# A nanobody against a bacterial nucleoside phosphorylase

The surface this nanobody covers on bacterial pyrimidine/purine nucleoside phosphorylase is a stretch of β-strands and adjoining loops, where aromatic rings lie among polar and charged side chains.

Target sequence: MSDKFDNVSVGKKANVFFDGKCVSHSVFFPDGSRKTVGVILPGSQLTFNVGAPELMEITSGTCDVKIAGEAAFKTYTAGTSFKVAENGSFDIHAKDEVNYVCSFG

Starting nanobody: QVQLVESGGGLVRTGGSLRLSCAASGSISGNYYMKWYRQAPGLQREWIATILGDGTVFYASSVEGRFTGSRENEETVYLYLNNLEPEDTAVYYCEVVDDGERRDYWGQGTQVTVSS

Backbone model:
Amino acid sequence: MSDKFDNVSVGKKANVFFDGKCVSHSVFFPDGSRKTVGVILPGSQLTFNVGAPELMEITSGTCDVKIAGEAAFKTYTAGTSFKVAENGSFDIHAKDEVNYVCSFG
Amino acid sequence: QVQLVESGGGLVRTGGSLRLSCAASGSISGNYYMKWYRQAPGLQREWIATILGDGTVFYASSVEGRFTGSRENEETVYLYLNNLEPEDTAVYYCEVVDDGERRDYWGQGTQVTVSS
């Protein structure tokens, strides 16, 4: 898989969460879909509440993730992913600098 | 808390035109954009257009220049439906996507019915 997206528009203003511990940019595709590309700073322990269903793909780094309704944290590294249901939530603990791509729908 | 109200739907003949509007009320963060979708009975919801804050518009290929989106202001967008065909019959929905809050909001929809 490519390390880049082609033929996209990028939102110039960042999405900033948790006082800068997570930062992303929205990326718009010609087919009407969007993704966000972001980073979570090392040592962050964050809880995200989501609207639309999400696919979180980890592109670098290591994190432990607990999805609401699951019993325990699981470790995710580059090339792994997890899904979050509509109106769900997840806790993410970044062990180092974690980069990701989030898809919606 | 954001609420969306679509309007402008109705019954029109093949070849007719309509203007749909979507008005948002409430506070939206600085990273938002508005989208139009439609859903015919028994079908999946279909994306039609995305309207960015600066007025830039992306369109689905299925509407091939027949539909035009525009932004009136920060709270209101339009969708102009021209040269309508029976296949365009659907409930048309507006969505506001606020990536700064990781939230989306939907309107109740407005019915468009195109008669042969």
């Amino acid at each position: 898989m490519s390390d880049k997206f082609d033929n996209v528009s990028v939102g110039k203003k960042a999405n900033v969460f948790f006082d800068g511990k997570c930062v992303s940019h929205s990326v718009f595709f010609p087919d009407g879909s969007r993704k966000t590309v972001g980073v979570i700073l090392p040592g962050s322990q964050l809880t995200f509440n989501v609207g639309a269903p999400e696919l979180m793909e980890i592109t670098s780094g290591t994190c432990d993730v607990k999805i609401a309704g699951e019993a325990a944290f699981k470790t995710y590294t580059a090339g792994t992913s997890f899904k979050v249901a509509e109106n769900g939530s997840f806790d993410i603990h970044a062990k180092d600098e974690v980069n990701y791509v989030c898809s919606f729908g | 808390q954001v609420q969306l109200v679509e309007s402008g739907g109705g019954l029109v003949r093949t070849g007719g035109s309509l203007r749909l509007s979507c008005a948002a009320s409430g506070s939206i963060s600085g990273n938002y954009y508005m989208k139009w979708y439609r859903q015919a009975p028994g079908l999946q919801r279909e994306w039609i257009a995305t309207i960015l804050g600066d007025g830039t518009v992306f369109y689905a290929s299925s509407v091939e220049g027949r539909f035009t989106g525009s932004r009136e202001n920060e709270e209101t967008v339009y969708l102009y439906l021209n040269n309508l065909e029976p296949e365009d019959t659907a409930v048309y929905y507006c969505e506001v996507v606020d990536d700064g809050e990781r939230r989306d909001y939907w309107g109740q929809g407005t019915q468009v019915t195109v008669s042969s």

Residues are numbered sequentially along each chain, without an antibody numbering scheme. At the start, the binder's CDR1 meets target K13, N15, F28, G32 and R34, while CDR2 lies against S9 and F28. Framework residue W47 covers target D31 and G32, and CDR3 reaches S26, R34, F48 and E54. All structures and effects here are computed, not measured, and come from comparing modelled interfaces. Each trial alters the current lead, the best design up to that point.

Trial 1. With N31->W in CDR1, predicted affinity falls. The binder's asparagine hydrogen-bonds to target N15 and to the backbone of K13, whereas the tryptophan variant has no reliable binding pose. A large indole probably cannot reproduce the bonding of a compact amide. The starting design remains the current lead.

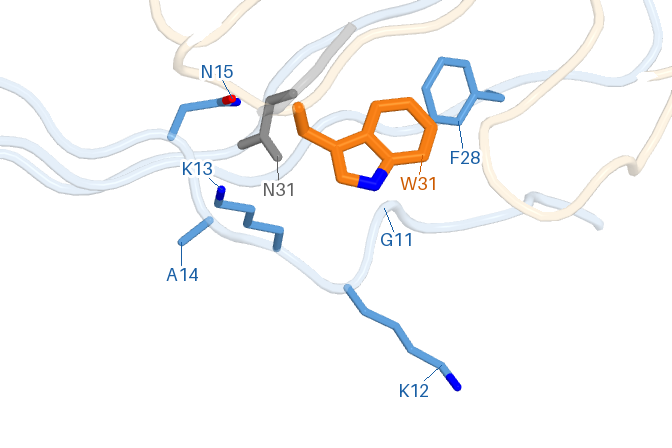
N31->W near target K13, A14, N15 and F28, with the old side chain in gray, the new one in orange and target residues in blue. Here and below, any dashes link polar atoms that lie close in one sampled model; the text follows the consensus of the predictions, so the two can differ.

Trial 2. The pair N31->I + D104->T lowers predicted affinity, and the model cannot place the binder with confidence. Isoleucine has no polar side-chain atoms to offer target K13 or N15. In CDR3, D104 only grazes target G51 and A52, so position 31 is the likelier cause, although the trial does not separate them. Neither substitution is kept.

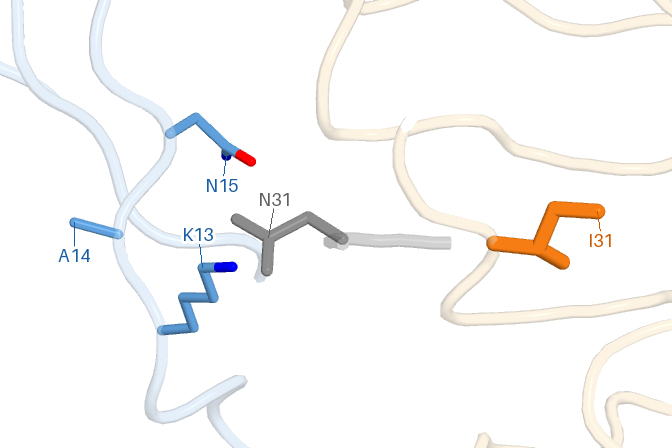
N31->I, laid onto the earlier design's pose, beside target K13, A14 and N15.

Trial 3. Predicted affinity falls with N31->H + R102->K, and the pose is uncertain. Histidine can form hydrogen bonds, but with a different geometry from asparagine. The binder's R102, in CDR3, lies against target F48 and forms a salt bridge with E54; lysine retains the charge but lacks the flat guanidinium group. Either substitution could be responsible, and both are dropped.

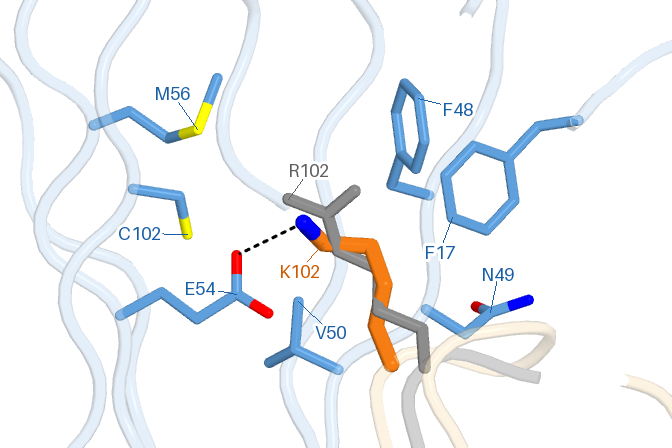
R102->K among target residues including F17, F48 and E54.

Trial 4. K35->S in CDR1 leaves predicted affinity about level. Lysine donates a hydrogen bond to the backbone of target G32, but also brings a positive charge close to target R34. Serine makes no lasting contact, so losing the bond and relieving the repulsion may roughly cancel. The current lead keeps K35.

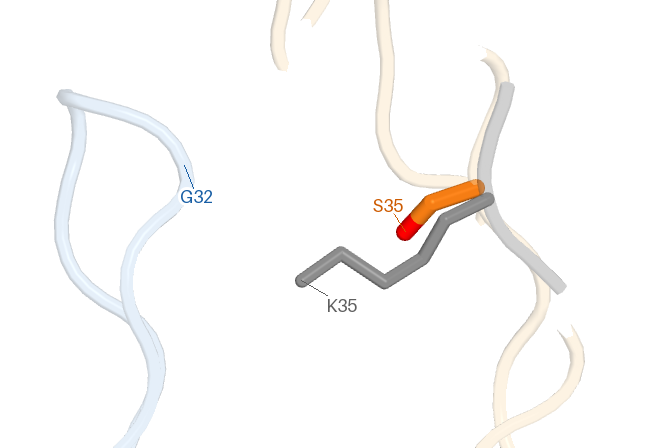
K35->S beside target G32.

Trial 5. D99->Q in CDR3 brings a fall in predicted affinity. The aspartate hydrogen-bonds to target S26 and rests against R34, with which it forms a salt bridge. Glutamine is polar but neutral, and its variant finds no dependable pose, which suggests that the charge matters. D99 stays.

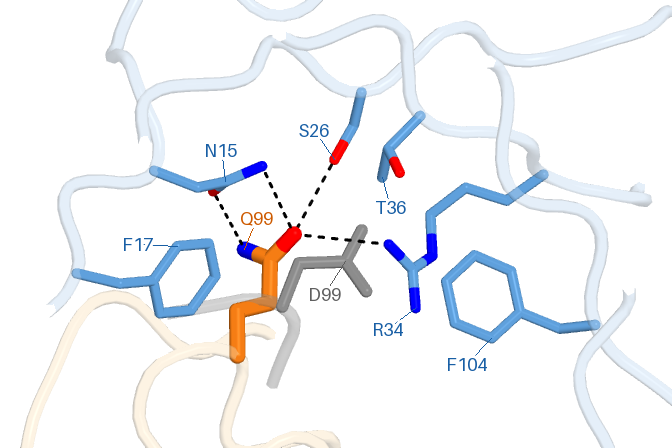
D99->Q near target N15, S26 and R34.

Trial 6. With F58->L in CDR2, predicted affinity rises. Phenylalanine contacts target S9 and F28, while leucine here contacts F28 alone. The contacts do not explain the gain, though a smaller hydrophobic group may settle more easily against the ring. This variant becomes the current lead.

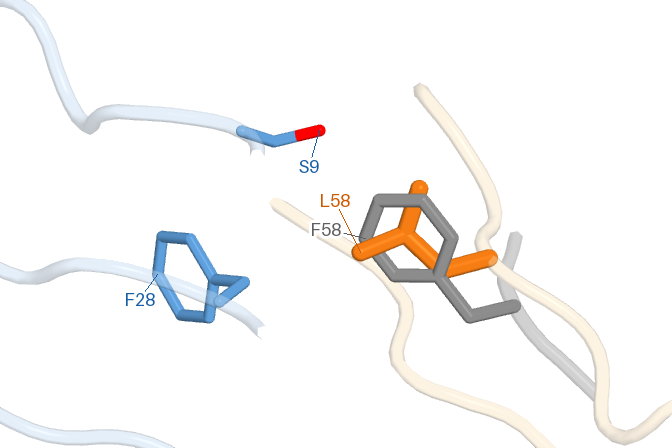
F58->L beside target S9 and F28.

Trial 7. Predicted affinity falls sharply with N31->L. In the current lead, the asparagine rests against target K13 as well as bonding to its backbone and to N15. Leucine is similar in size and branching, yet gives no trustworthy pose. This points to a need for the polar amide itself, and N31 is retained.

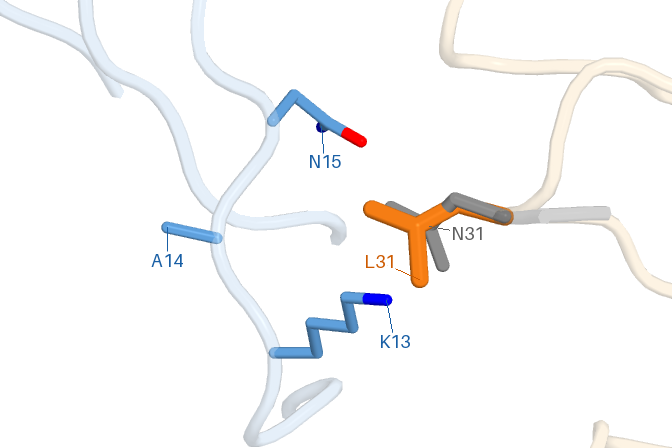
N31->L beside target K13, A14 and N15.

Trial 8. N31->Y also causes a large fall in predicted affinity, with no well-defined complex. Tyrosine has a hydroxyl, but carries it at the far end of a ring, probably beyond the spot where asparagine bonds to target N15 and the K13 backbone. The current lead is unchanged.

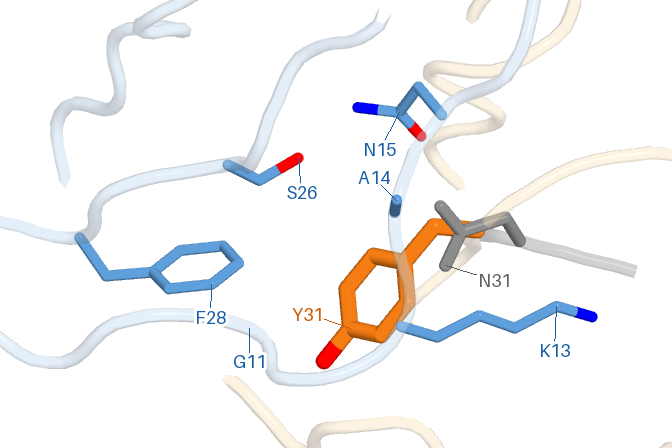
N31->Y near target K13, N15, S26 and F28.

Trial 9. On making D99->N, predicted affinity falls steeply and the binder's placement becomes doubtful. Asparagine has nearly the shape of aspartate and could in principle bond to target S26, but it cannot form the salt bridge with R34. As with glutamine, the missing charge is the likely cause. The substitution is discarded.

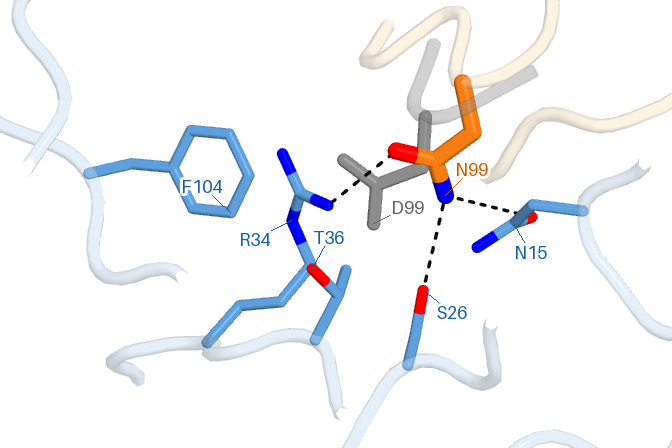
D99->N near target N15, S26 and R34.

Trial 10. D99->E raises predicted affinity. Glutamate preserves the hydrogen bond to target S26 and the salt bridge with R34, while its packing shifts from R34 to N15. Elsewhere, binder N31 gains a hydrogen bond to the backbone of target A14, binder R103 gains one to target N87, and binder K35 no longer sits close to the like charge of R34. The longer acid appears to let the interface settle more favorably, and E99 is carried forward.

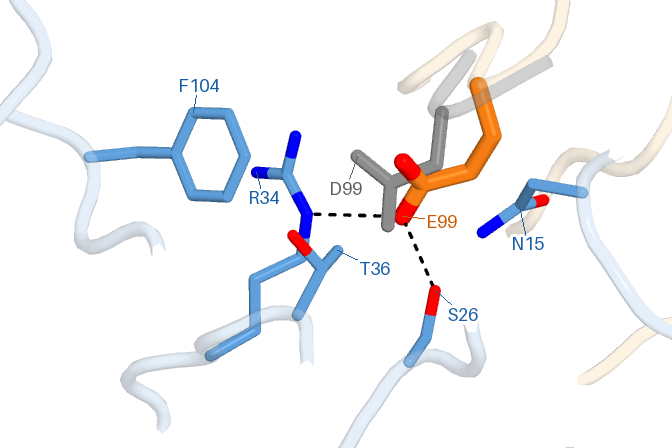
D99->E near target N15, S26 and R34.

Trial 11. With E99->M + G100->P, predicted affinity falls a long way and no convincing pose remains. Methionine removes the carboxylate that engages target S26 and R34. Proline restricts the CDR3 backbone where glycine only brushes target F17. The lost charge fits the earlier results at position 99, but proline may also contribute. Both substitutions are set aside.

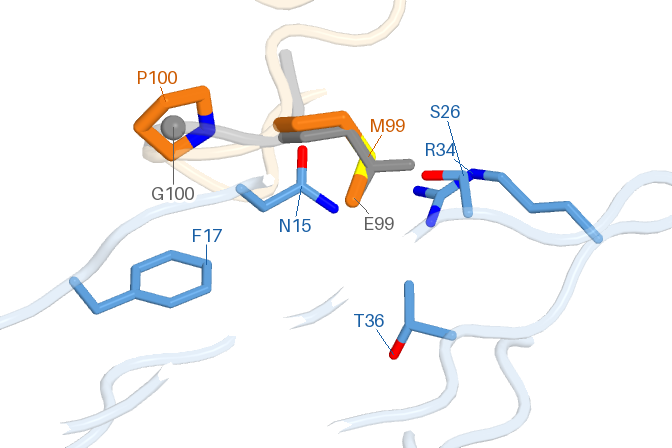
E99->M + G100->P near target N15, F17, S26 and R34.

Trial 12. Y33->K in CDR1 produces a large fall in predicted affinity, leaving the pose unresolved. In the current lead, the tyrosine lies against target F28. Lysine gives up that aromatic contact and would put a positive charge near target R34, and either effect could be costly. Y33 stays.

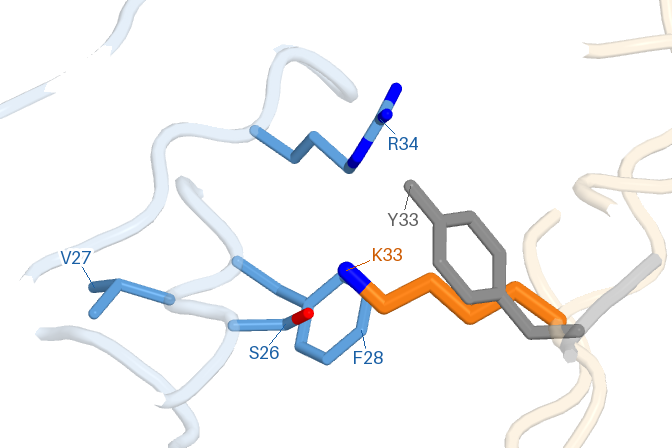
Y33->K, laid onto the earlier design's pose, near target S26, F28 and R34.

Trial 13. Predicted affinity rises with G100->L. Where glycine hardly reaches target F17, leucine lies against both F17 and N15, probably covering surface that was left open. Nearby contacts rearrange: the hydrogen bond to target K13 now comes from the backbone of binder G30 instead of from N31, and binder R102 and R103 lose their packing with target F17 and G51, respectively. L100 joins the current lead.

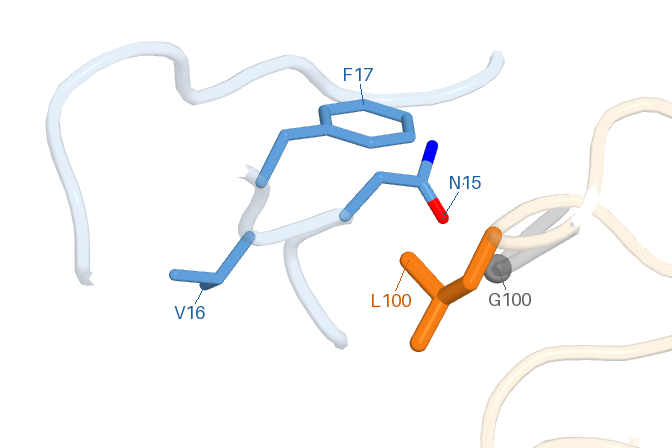
G100->L beside target N15, V16 and F17.

Trial 14. E101->K in CDR3 gives a rise in predicted affinity. Both side chains make only glancing contact with target N49, so direct contacts do not account for it. Binder R103 regains its packing against target G51, hinting that the charge reversal may act through the shape of the loop. K101 is kept.

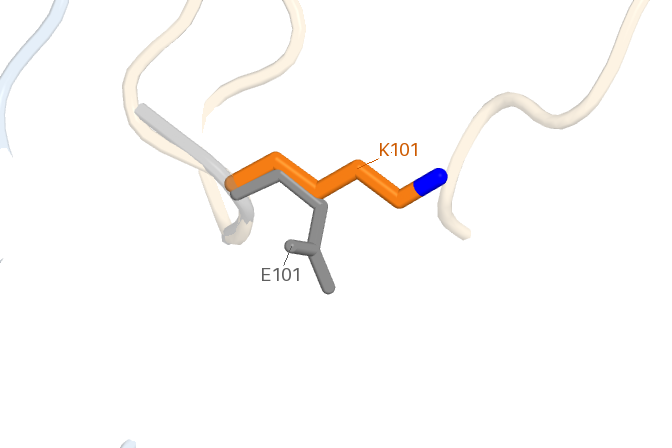
E101->K, with no target residue close enough to be drawn.

Trial 15. With I28->L + G30->S in CDR1, predicted affinity rises. Position 28 makes no persistent target contact with either side chain, and serine keeps the backbone hydrogen bond that glycine made to target K13. Binder E99 loses a hydrogen bond it had acquired to target N15. These contacts leave the gain unexplained, and neither substitution can be credited alone. Both are carried forward.

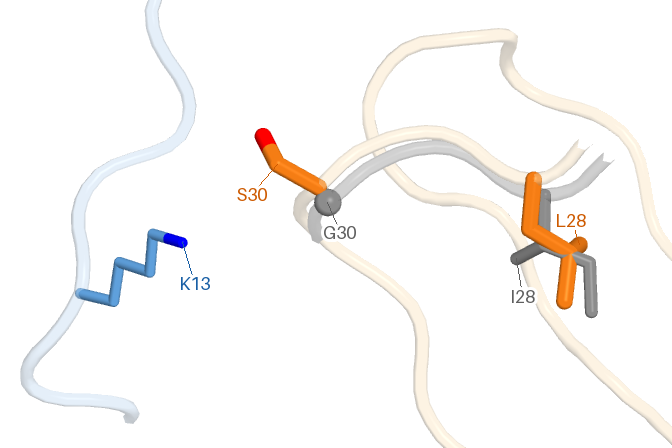
I28->L + G30->S, shown with target K13.

Trial 16. L100->N makes predicted affinity fall markedly. Leucine sits against target N15 and F17, whereas asparagine scarcely meets either, and binder N31 loses its hydrogen bond to the A14 backbone. Together with the glycine comparison, this suggests that the site favors a hydrophobic side chain able to cover the F17 ring. The current lead keeps L100.

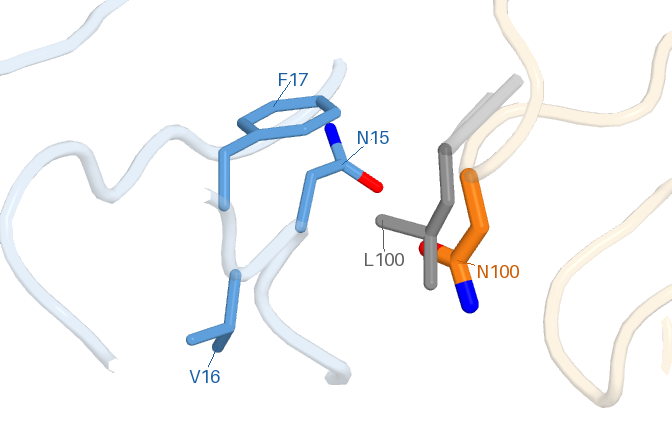
L100->N beside target N15, V16 and F17.

The best design overall is the one from trial 15, carrying I28->L + G30->S + F58->L + D99->E + G100->L + E101->K. Its predicted affinity is far above that of the starting nanobody, and its interface is modelled with confidence.

Final nanobody: QVQLVESGGGLVRTGGSLRLSCAASGSLSSNYYMKWYRQAPGLQREWIATILGDGTVLYASSVEGRFTGSRENEETVYLYLNNLEPEDTAVYYCEVVDELKRRDYWGQGTQVTVSS

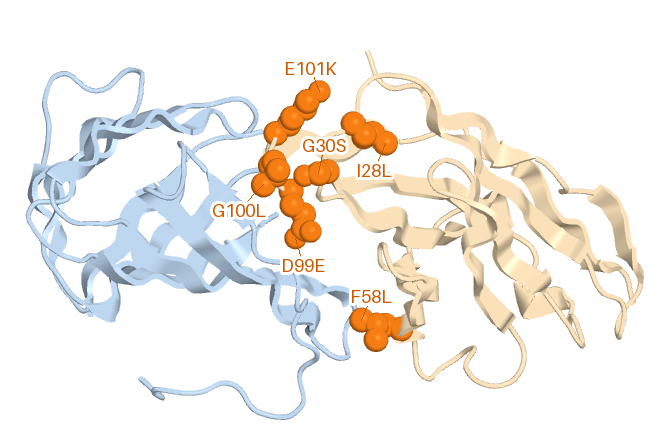
The final complex, with the target in pale blue, the binder in pale orange and the side chains that differ from the start as orange spheres.

Against this target, the predictions favor precisely placed polar groups flanked by hydrophobic packing. Binder position 31 does best as asparagine, which in the final model bonds to target N15 and the A14 backbone. Position 99 calls for an acid facing target R34 and S26, preferably glutamate. Leucine at 100 covers target N15 and F17, while Y33, L52 and L58 gather around target F28.

The final interface also uses binder W47 against target D31 and G32, and binder R102 against target F48, G51 and E54, although neither was tested alone. Position 35 tolerates serine. Lysine at 101 and the pair L28 and S30 are favored for reasons the contacts do not reveal. The predictions argue against aromatic or aliphatic replacements at 31, neutral residues at 99, lysine at 33 and a polar amide at 100.